Q: The target is a MerR family transcriptional regulator from Oenococcus sicerae.

Target sequence: MLSVKDVSKRLHLTAYTIRYYDDQGLFPNTSRDVNNQRQFAEDDLVWIHTIDCFRQAGMTVKELRHYTDLVQSGPSTQAERYQMILKLQKKAVSEMAAIQKRMIVINRKLAFYGQALTSDEKNQS

Starting minibinder: MSSKLTVFQLKFFVEFFVGAPFGPDEELLEILKKIIKKEIKKAKKAGDDKLAEILKQLEKQVEKVIKNIKKVKKKSKKKKKR

Structure prediction before any mutation:
């Protein structure tokens, strides 16, 4: 059995993140030892990693709870799971567009200040 | 309803890790293989030969992915001789 610290080390997640995911009901198999400490089986590492991958991809906790319920229900939910992934893709595309617009603003400011600094250095040298 | 892993969840994990040439953690693939082997044992003890066969096919898919990862690593280490 693995402690929260063991899982944290194995998956490179903070103990806070692991406890948060568990508190949100994302882990189906979590148990407690005699000291009321969370304990995990080695098999749980695959599930916990998958949960974190979807969180990093932009699923909200609410969406991920629904997604995990669909996975547990079996192959009949495959079409709905596919639609959830398409929604996640659309969200990621929108975020990429927003980052591109942000970079335009940043690059314009860098160009402005870069020219100003180059002119000042010439005059001071 | 049990929170135990089902064959459908195992198929999902296999599909999740397939086709990611540098994405799958080899350690996690080995854990997944151990899980499948354990479920094959349970299915055989329960006399569920159909389930055992399905799980053996999943094990073969995981083994193929592990072999391909090792092949890619071996090929990248190969030095030019000629």
């Amino acid at each position: 059995m693995l402690s929260v610290k063991d899982v944290s080390k194995r998956l490179h997640l903070t103990a806070y993140t692991i406890r948060y995911y568990d508190d949100q009901g994302l882990f189906p198999n979590t148990s407690r030892d005699v000291n009321n400490q969370r304990q995990f089986a080695e098999d749980d590492l695959v599930w916990i990693h998958t949960i974190d991958c979807f969180r990093q991809a932009g699923m909200t906790v609410k969406e991920l709870r629904h997604y995990t319920d669909l996975v547990q229900s079996g192959p009949s939910t495959q079409a709905e799971r596919y639609q959830m992934i398409l929604k996640l893709q659309k969200k990621a595309v929108s975020e990429m567009a927003a980052i591109q617009k942000r970079m335009i603003v940043i690059n314009r400011k860098l160009a402005f200040y870069g020219q100003a600094l180059t002119s000042d250095e010439k005059n001071q040298s | 309803m049990s929170s135990k892993l089902t064959v459908f969840q195992l198929k999902f994990f296999v599909e999740f890790f397939v086709g990611a040439p540098f994405g799958p953690d080899e350690e996690l693939l080995e854990i997944l293989k151990k899980i499948i082997k354990k479920e094959i044992k349970k299915a055989k003890k329960a006399g569920d030969d159909k389930l055992a066969e399905i799980l053996k096919q999943l094990e073969k898919q995981v083994e193929k992915v592990i072999k391909n990862i090792k092949k890619v690593k071996k090929k990248s280490k190969k030095k030019k001789k000629r």

A: All structures and binding effects discussed here are computed, not measured.

Q: What comes of changing the binder's F to L at position 8 and E to D at position 15?

A: The pair is computed to be unfavorable, so the starting sequence remains the working design. Both mutations shrink side chains in the first helix. Neither design can be placed reliably on the target, so contacts cannot explain the difference.

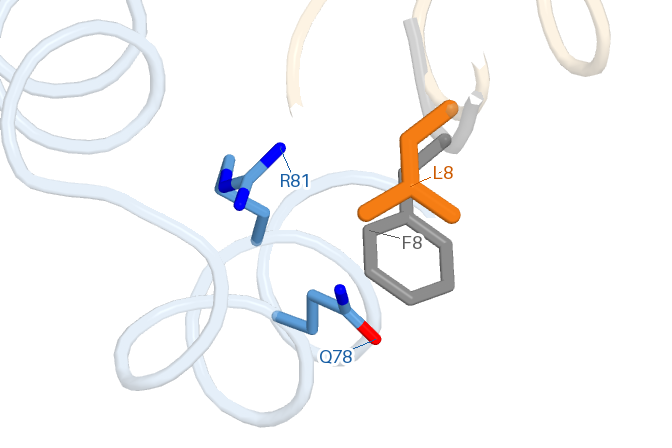
F to L at position 8, with the old binder laid onto the new pose: old side chain gray, new one orange, and target Q78 and R81 blue. The close-ups each come from a single predicted structure, whose polar contacts are dashed; some don't hold up in repeat predictions, and the text doesn't count them.

Q: And F to M at position 13?

A: That is predicted to be helpful, and it enters the working design. The binder now has a well-defined placement, with M13 in its first helix resting against target V46, W47 and T50. Flexible methionine may fit this largely nonpolar patch better than a rigid ring.

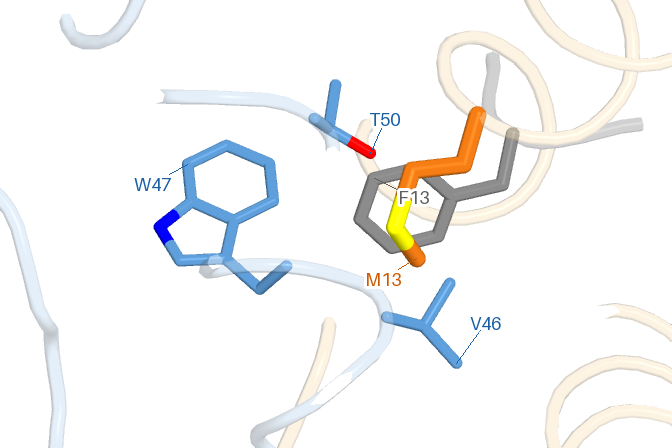
F to M at position 13, beside target V46, W47 and T50.

Q: What about F to M at position 8 with I to A at position 31?

A: This variant is expected to hurt binding. In the working design, F8 lies against the target's loop at G74 and P75, while I31, in the second helix, meets target E42 and V46. With both replaced, the placement becomes uncertain, perhaps because nonpolar surface is lost.

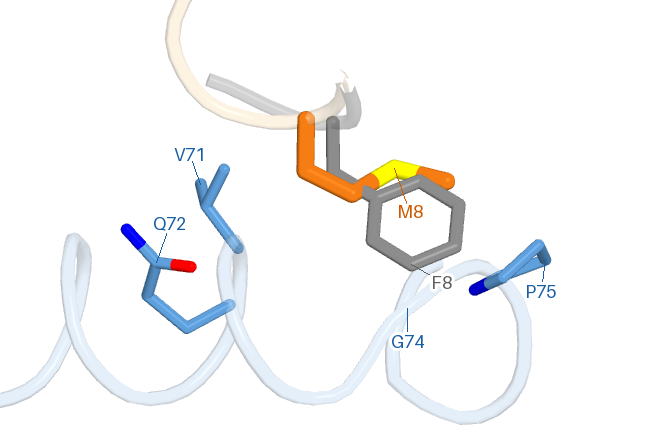
F to M at position 8, near target G74 and P75.

Q: Suppose we pair F to L at position 12 with L to V at position 28?

A: The combination is predicted to be harmful. Binder F12 reaches from the first helix to target W47, T50, F54, Y67 and V71, and binder L28 from the second to target L11, L45 and H49. Smaller side chains may underfill these hydrophobic patches, and the variant has no clear binding position.

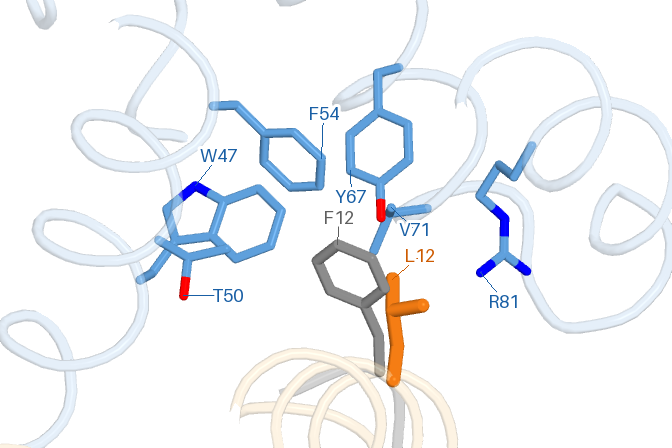
F to L at position 12, among target W47, T50, F54, Y67 and V71.

Q: How do I to L at position 31 and L to F at position 32 fare?

A: They are computed to be strongly unfavorable. Both original side chains touch target V46, and after the change the binder's placement is in doubt. The replacements are still hydrophobic, which suggests a problem of shape at one position or both.

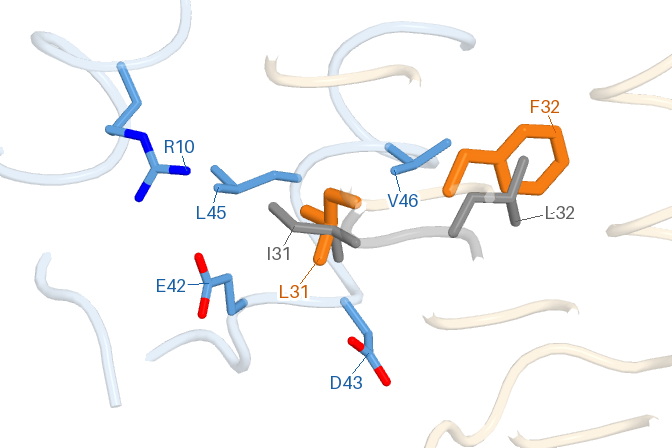
I to L at position 31 and L to F at position 32, near target E42 and V46.

Q: What does F to M at position 12 do alone?

A: It is predicted to be harmless but no improvement, so F12 stays. Methionine still reaches target W47, F54, Y67 and V71, though it misses T50, and binder Q9 no longer rests against target Q72. A long nonpolar chain apparently can stand in for the ring.

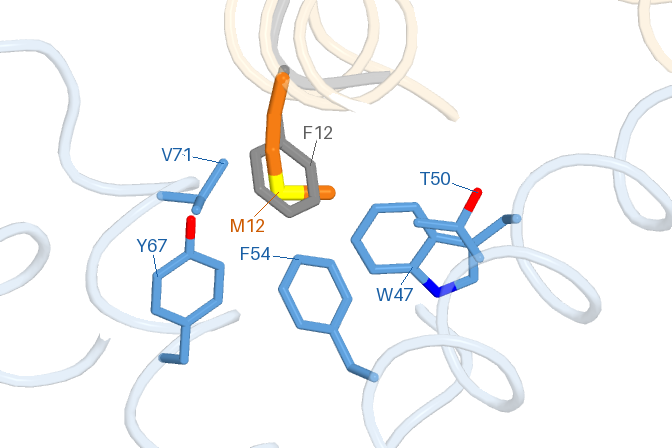
F to M at position 12, among target W47, T50, F54, Y67 and V71.

Q: What of L to K at position 5 with L to I at position 32?

A: These are expected to hurt a great deal. Binder L5, in the loop before the first helix, leans on target W47, and binder L32 on target V46. No dependable arrangement emerges for the variant. The new charge, the altered branching or both could be responsible.

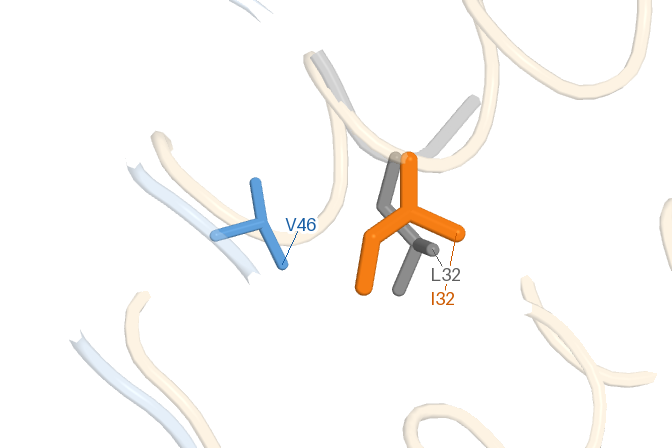
L to I at position 32, beside target V46.

Q: And L to A at position 28 with K to R at position 38?

A: Together they are computed to be unfavorable. In the working design, L28 covers target L11, L45 and H49, and K38, further along the second helix, forms a salt bridge with target D43. The variant's placement is unresolved. Arginine keeps the charge, making the trimmed leucine the likelier cause, though the pair does not separate them.

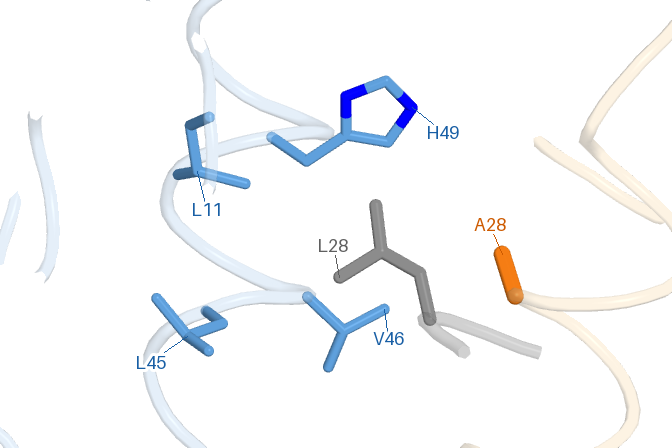
L to A at position 28, near target L11, L45 and H49.

Q: How about F to Q at position 17 with L to Y at position 28?

A: That variant is predicted to be very harmful. Binder F17, in the first helix, lies against target V46 and H49, next to the patch under binder L28. Both mutations bring polar groups to this surface and may spoil its packing, but the variant cannot be positioned well enough to tell.

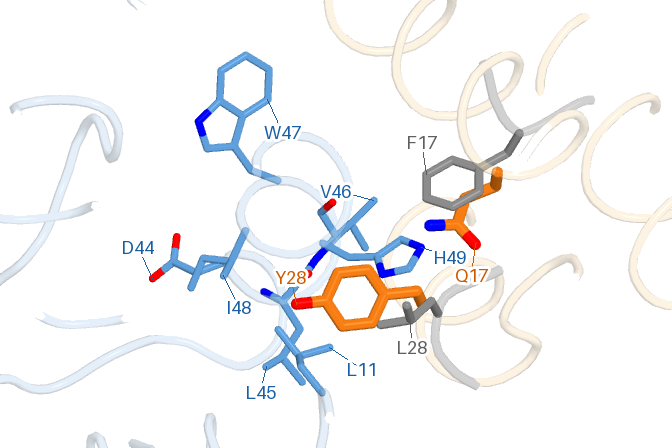
L to Y at position 28 and F to Q at position 17, laid onto the earlier design's pose near target L11, L45, V46 and H49.

Q: What happens with K to R at position 4 and L to Y at position 5?

A: The pair is expected to help greatly, and both join M13 in the working design. Binder K4 only grazes target N29. R4 nestles against target N29 and A41, hydrogen bonds with N29 using backbone atoms on each side, and forms a salt bridge with target D44.

Binder Y5 keeps leucine's contact with target W47, adds one with D43 and hydrogen bonds to D44. Binder Q9 also trades its packing against target Q72 for a hydrogen bond. A positive charge and a hydroxyl group plausibly anchor the loop to this acidic spot, though this variant cannot divide the credit.

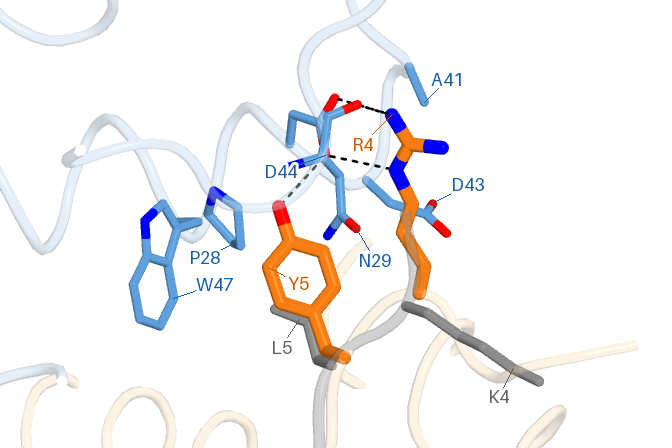
K to R at position 4 and L to Y at position 5, with target N29, A41, D43, D44 and W47.

Q: Then what about L to F at position 28?

A: It is computed to be highly unfavorable. The ring keeps the contacts with target L11, L45 and H49 and adds V46. Binder I31 gains target L45, while binder Y5 loses target D43. These contacts do not explain so large a penalty, though the ring may be too bulky.

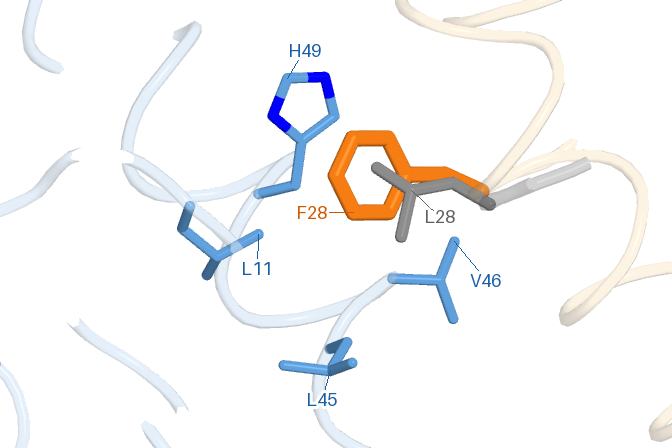
L to F at position 28, against target L11, L45, V46 and H49.

Q: And R to L at position 4 with L to S at position 28?

A: These are predicted to be severely harmful. The binder shifts, and L4 meets target P28 and W47 in place of arginine's polar partners. Binder Y5 loses its hold on target D43, D44 and W47, while S28 only brushes target V46 and H49. Two separate anchors seem to weaken at once.

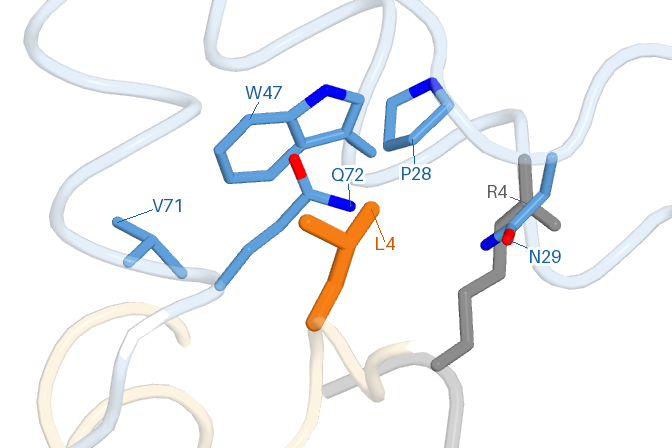
R to L at position 4, with the old binder laid onto the new pose near target P28, N29 and W47.

Q: What follows from R to N at position 4 and Y to I at position 5?

A: They are expected to hurt badly. Binder N4 hardly reaches target N29, I5 has no lasting partner, and Q9 loses its hydrogen bond to target Q72. The shorter side chains give up both links to target D44, which probably loosens the loop.

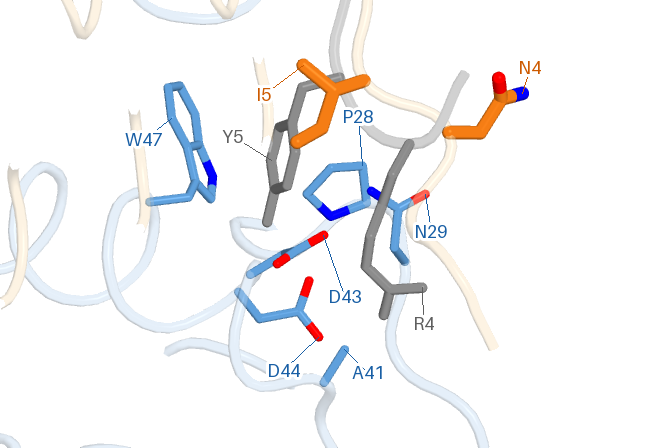
R to N at position 4 and Y to I at position 5, near target N29, D43, D44 and W47.

Q: How does L to Y at position 28 do by itself?

A: Tyrosine is computed to be unfavorable there. It keeps target L11 and H49 but exchanges L45 for V46. As with phenylalanine, a flat ring may fit this patch less well than leucine.

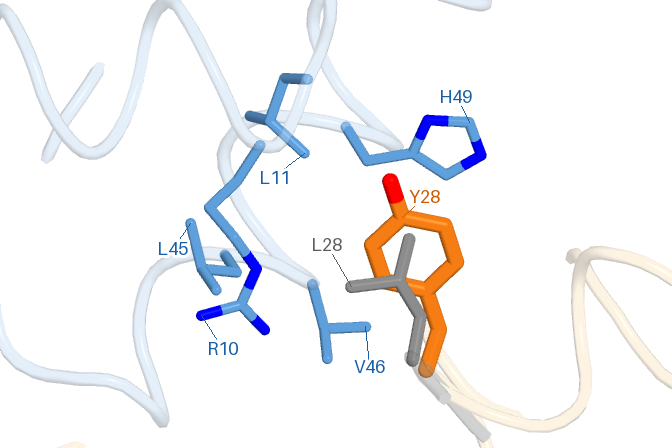
L to Y at position 28, near target L11, L45, V46 and H49.

Q: What about F to Y at position 16?

A: The change is predicted to be neutral and is not kept. Either ring extends from the first helix to target T50, C53 and F54, and binder Y5 picks up target P28. The extra hydroxyl seems tolerated without finding a partner.

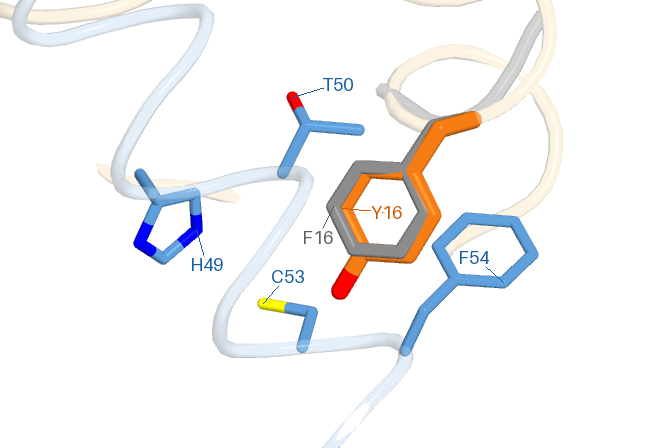
F to Y at position 16, beside target T50, C53 and F54.

Q: And F to W at position 8?

A: This is expected to make little difference, so F8 remains. Tryptophan holds on to target G74 and P75 but loses Q72, as does binder Q9. Binder R4 parts from target A41, and Y5 moves its hydrogen bond from target D44 to the D43 backbone. The interface appears to absorb the larger ring through small adjustments.

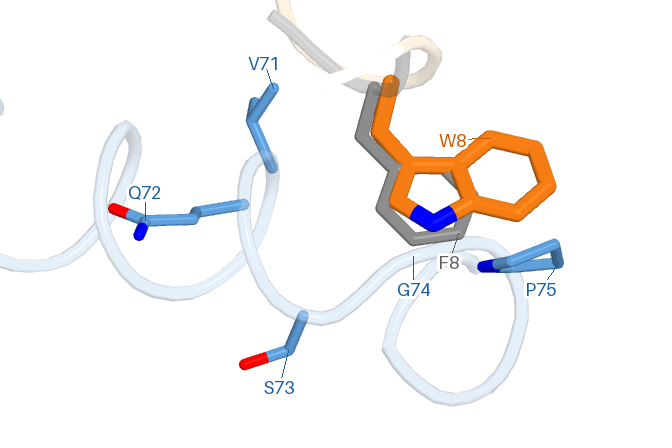
F to W at position 8, near target Q72, G74 and P75.

Q: What does R to K at position 4 do?

A: The reversal is predicted to be harmful. Lysine merely skims target N29, without arginine's hydrogen bonds or its salt bridge to D44, and binder Y5 switches from target D44 to the D43 backbone. This isolates a contribution from R4. Charge alone seems insufficient, perhaps because arginine reaches further and offers more hydrogen bond donors.

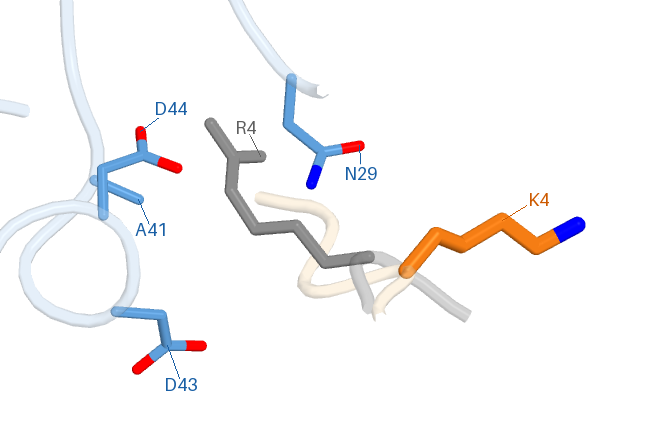
R to K at position 4, near target N29, A41, D43 and D44.

Q: How about E to N at position 27 with I to N at position 35?

A: That pair is computed to be unfavorable. Binder E27, in the second helix, forms a salt bridge with target R10 while sitting near the like-charged E42, whereas N27 makes no stable contact. Binder N35 touches target D43 just as isoleucine does, and Y5 gains packing against target P28 and D44. The cost may come from the lost bridge, the lost nonpolar bulk or both.

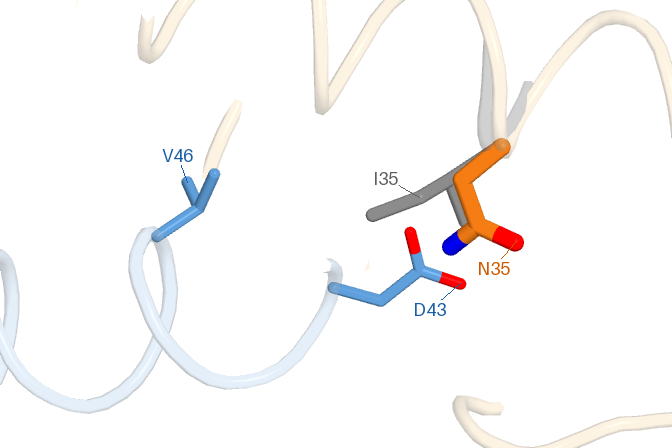
I to N at position 35, near target D43 and V46.

Q: And F to N at position 16 with K to R at position 38?

A: This variant is computed to be favorable and becomes the working design. Binder N16 retains target T50 and C53 but not F54, and R38 preserves the salt bridge to target D43. The contacts do not explain the gain, and neither mutation can be credited alone.

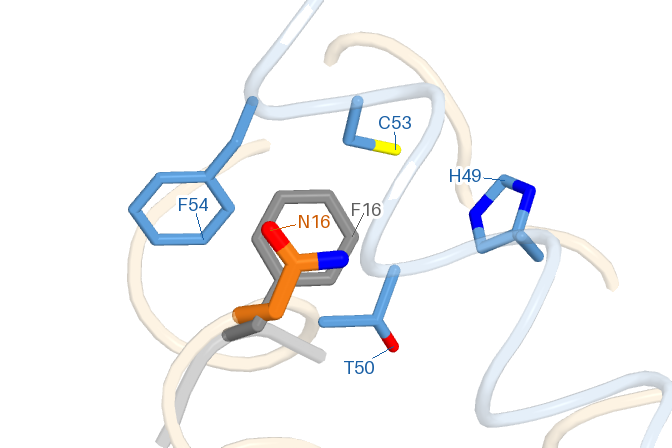
F to N at position 16, beside target T50, C53 and F54.

Q: Which design comes out best overall?

A: That latest one, carrying R4, Y5, M13, N16 and R38. Together these mutations are predicted to be very helpful relative to the start, and the modelled interface is well defined.

Final sequence: MSSRYTVFQLKFMVENFVGAPFGPDEELLEILKKIIKREIKKAKKAGDDKLAEILKQLEKQVEKVIKNIKKVKKKSKKKKKR

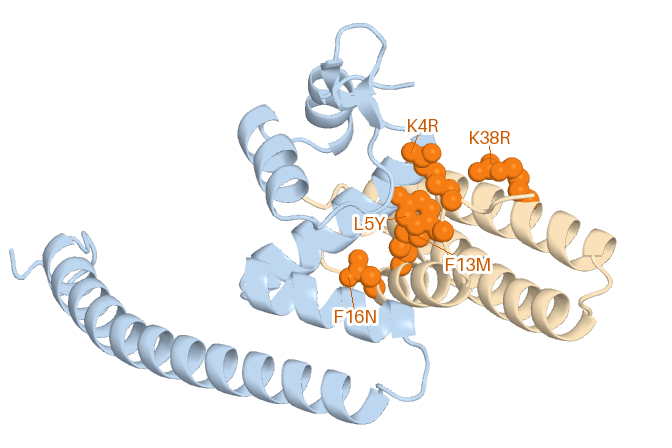
The whole final complex, with the target pale blue, the binder pale orange and side chains that differ from the start as orange spheres.

Q: What does this target want from a binder?

A: The predictions favor a nonpolar center over target V46, W47 and T50, with methionine at binder position 13 and phenylalanine or methionine at 12. They prefer leucine at 28, against target L11, L45 and H49. Position 8 accepts phenylalanine or tryptophan, while 16 needs no ring, at least alongside R38. Binder F17, I31, L32 and I35 look worth keeping, though the evidence comes only from paired mutations.

Around that center, the predictions favor arginine at 4 and tyrosine at 5 facing target D44, a positive side chain at 38 for target D43, and possibly glutamate at 27 for target R10. They disfavor rings at 28, lysine in place of arginine at 4, and combinations that shrink position 28 or shorten the loop's side chains at 4 and 5.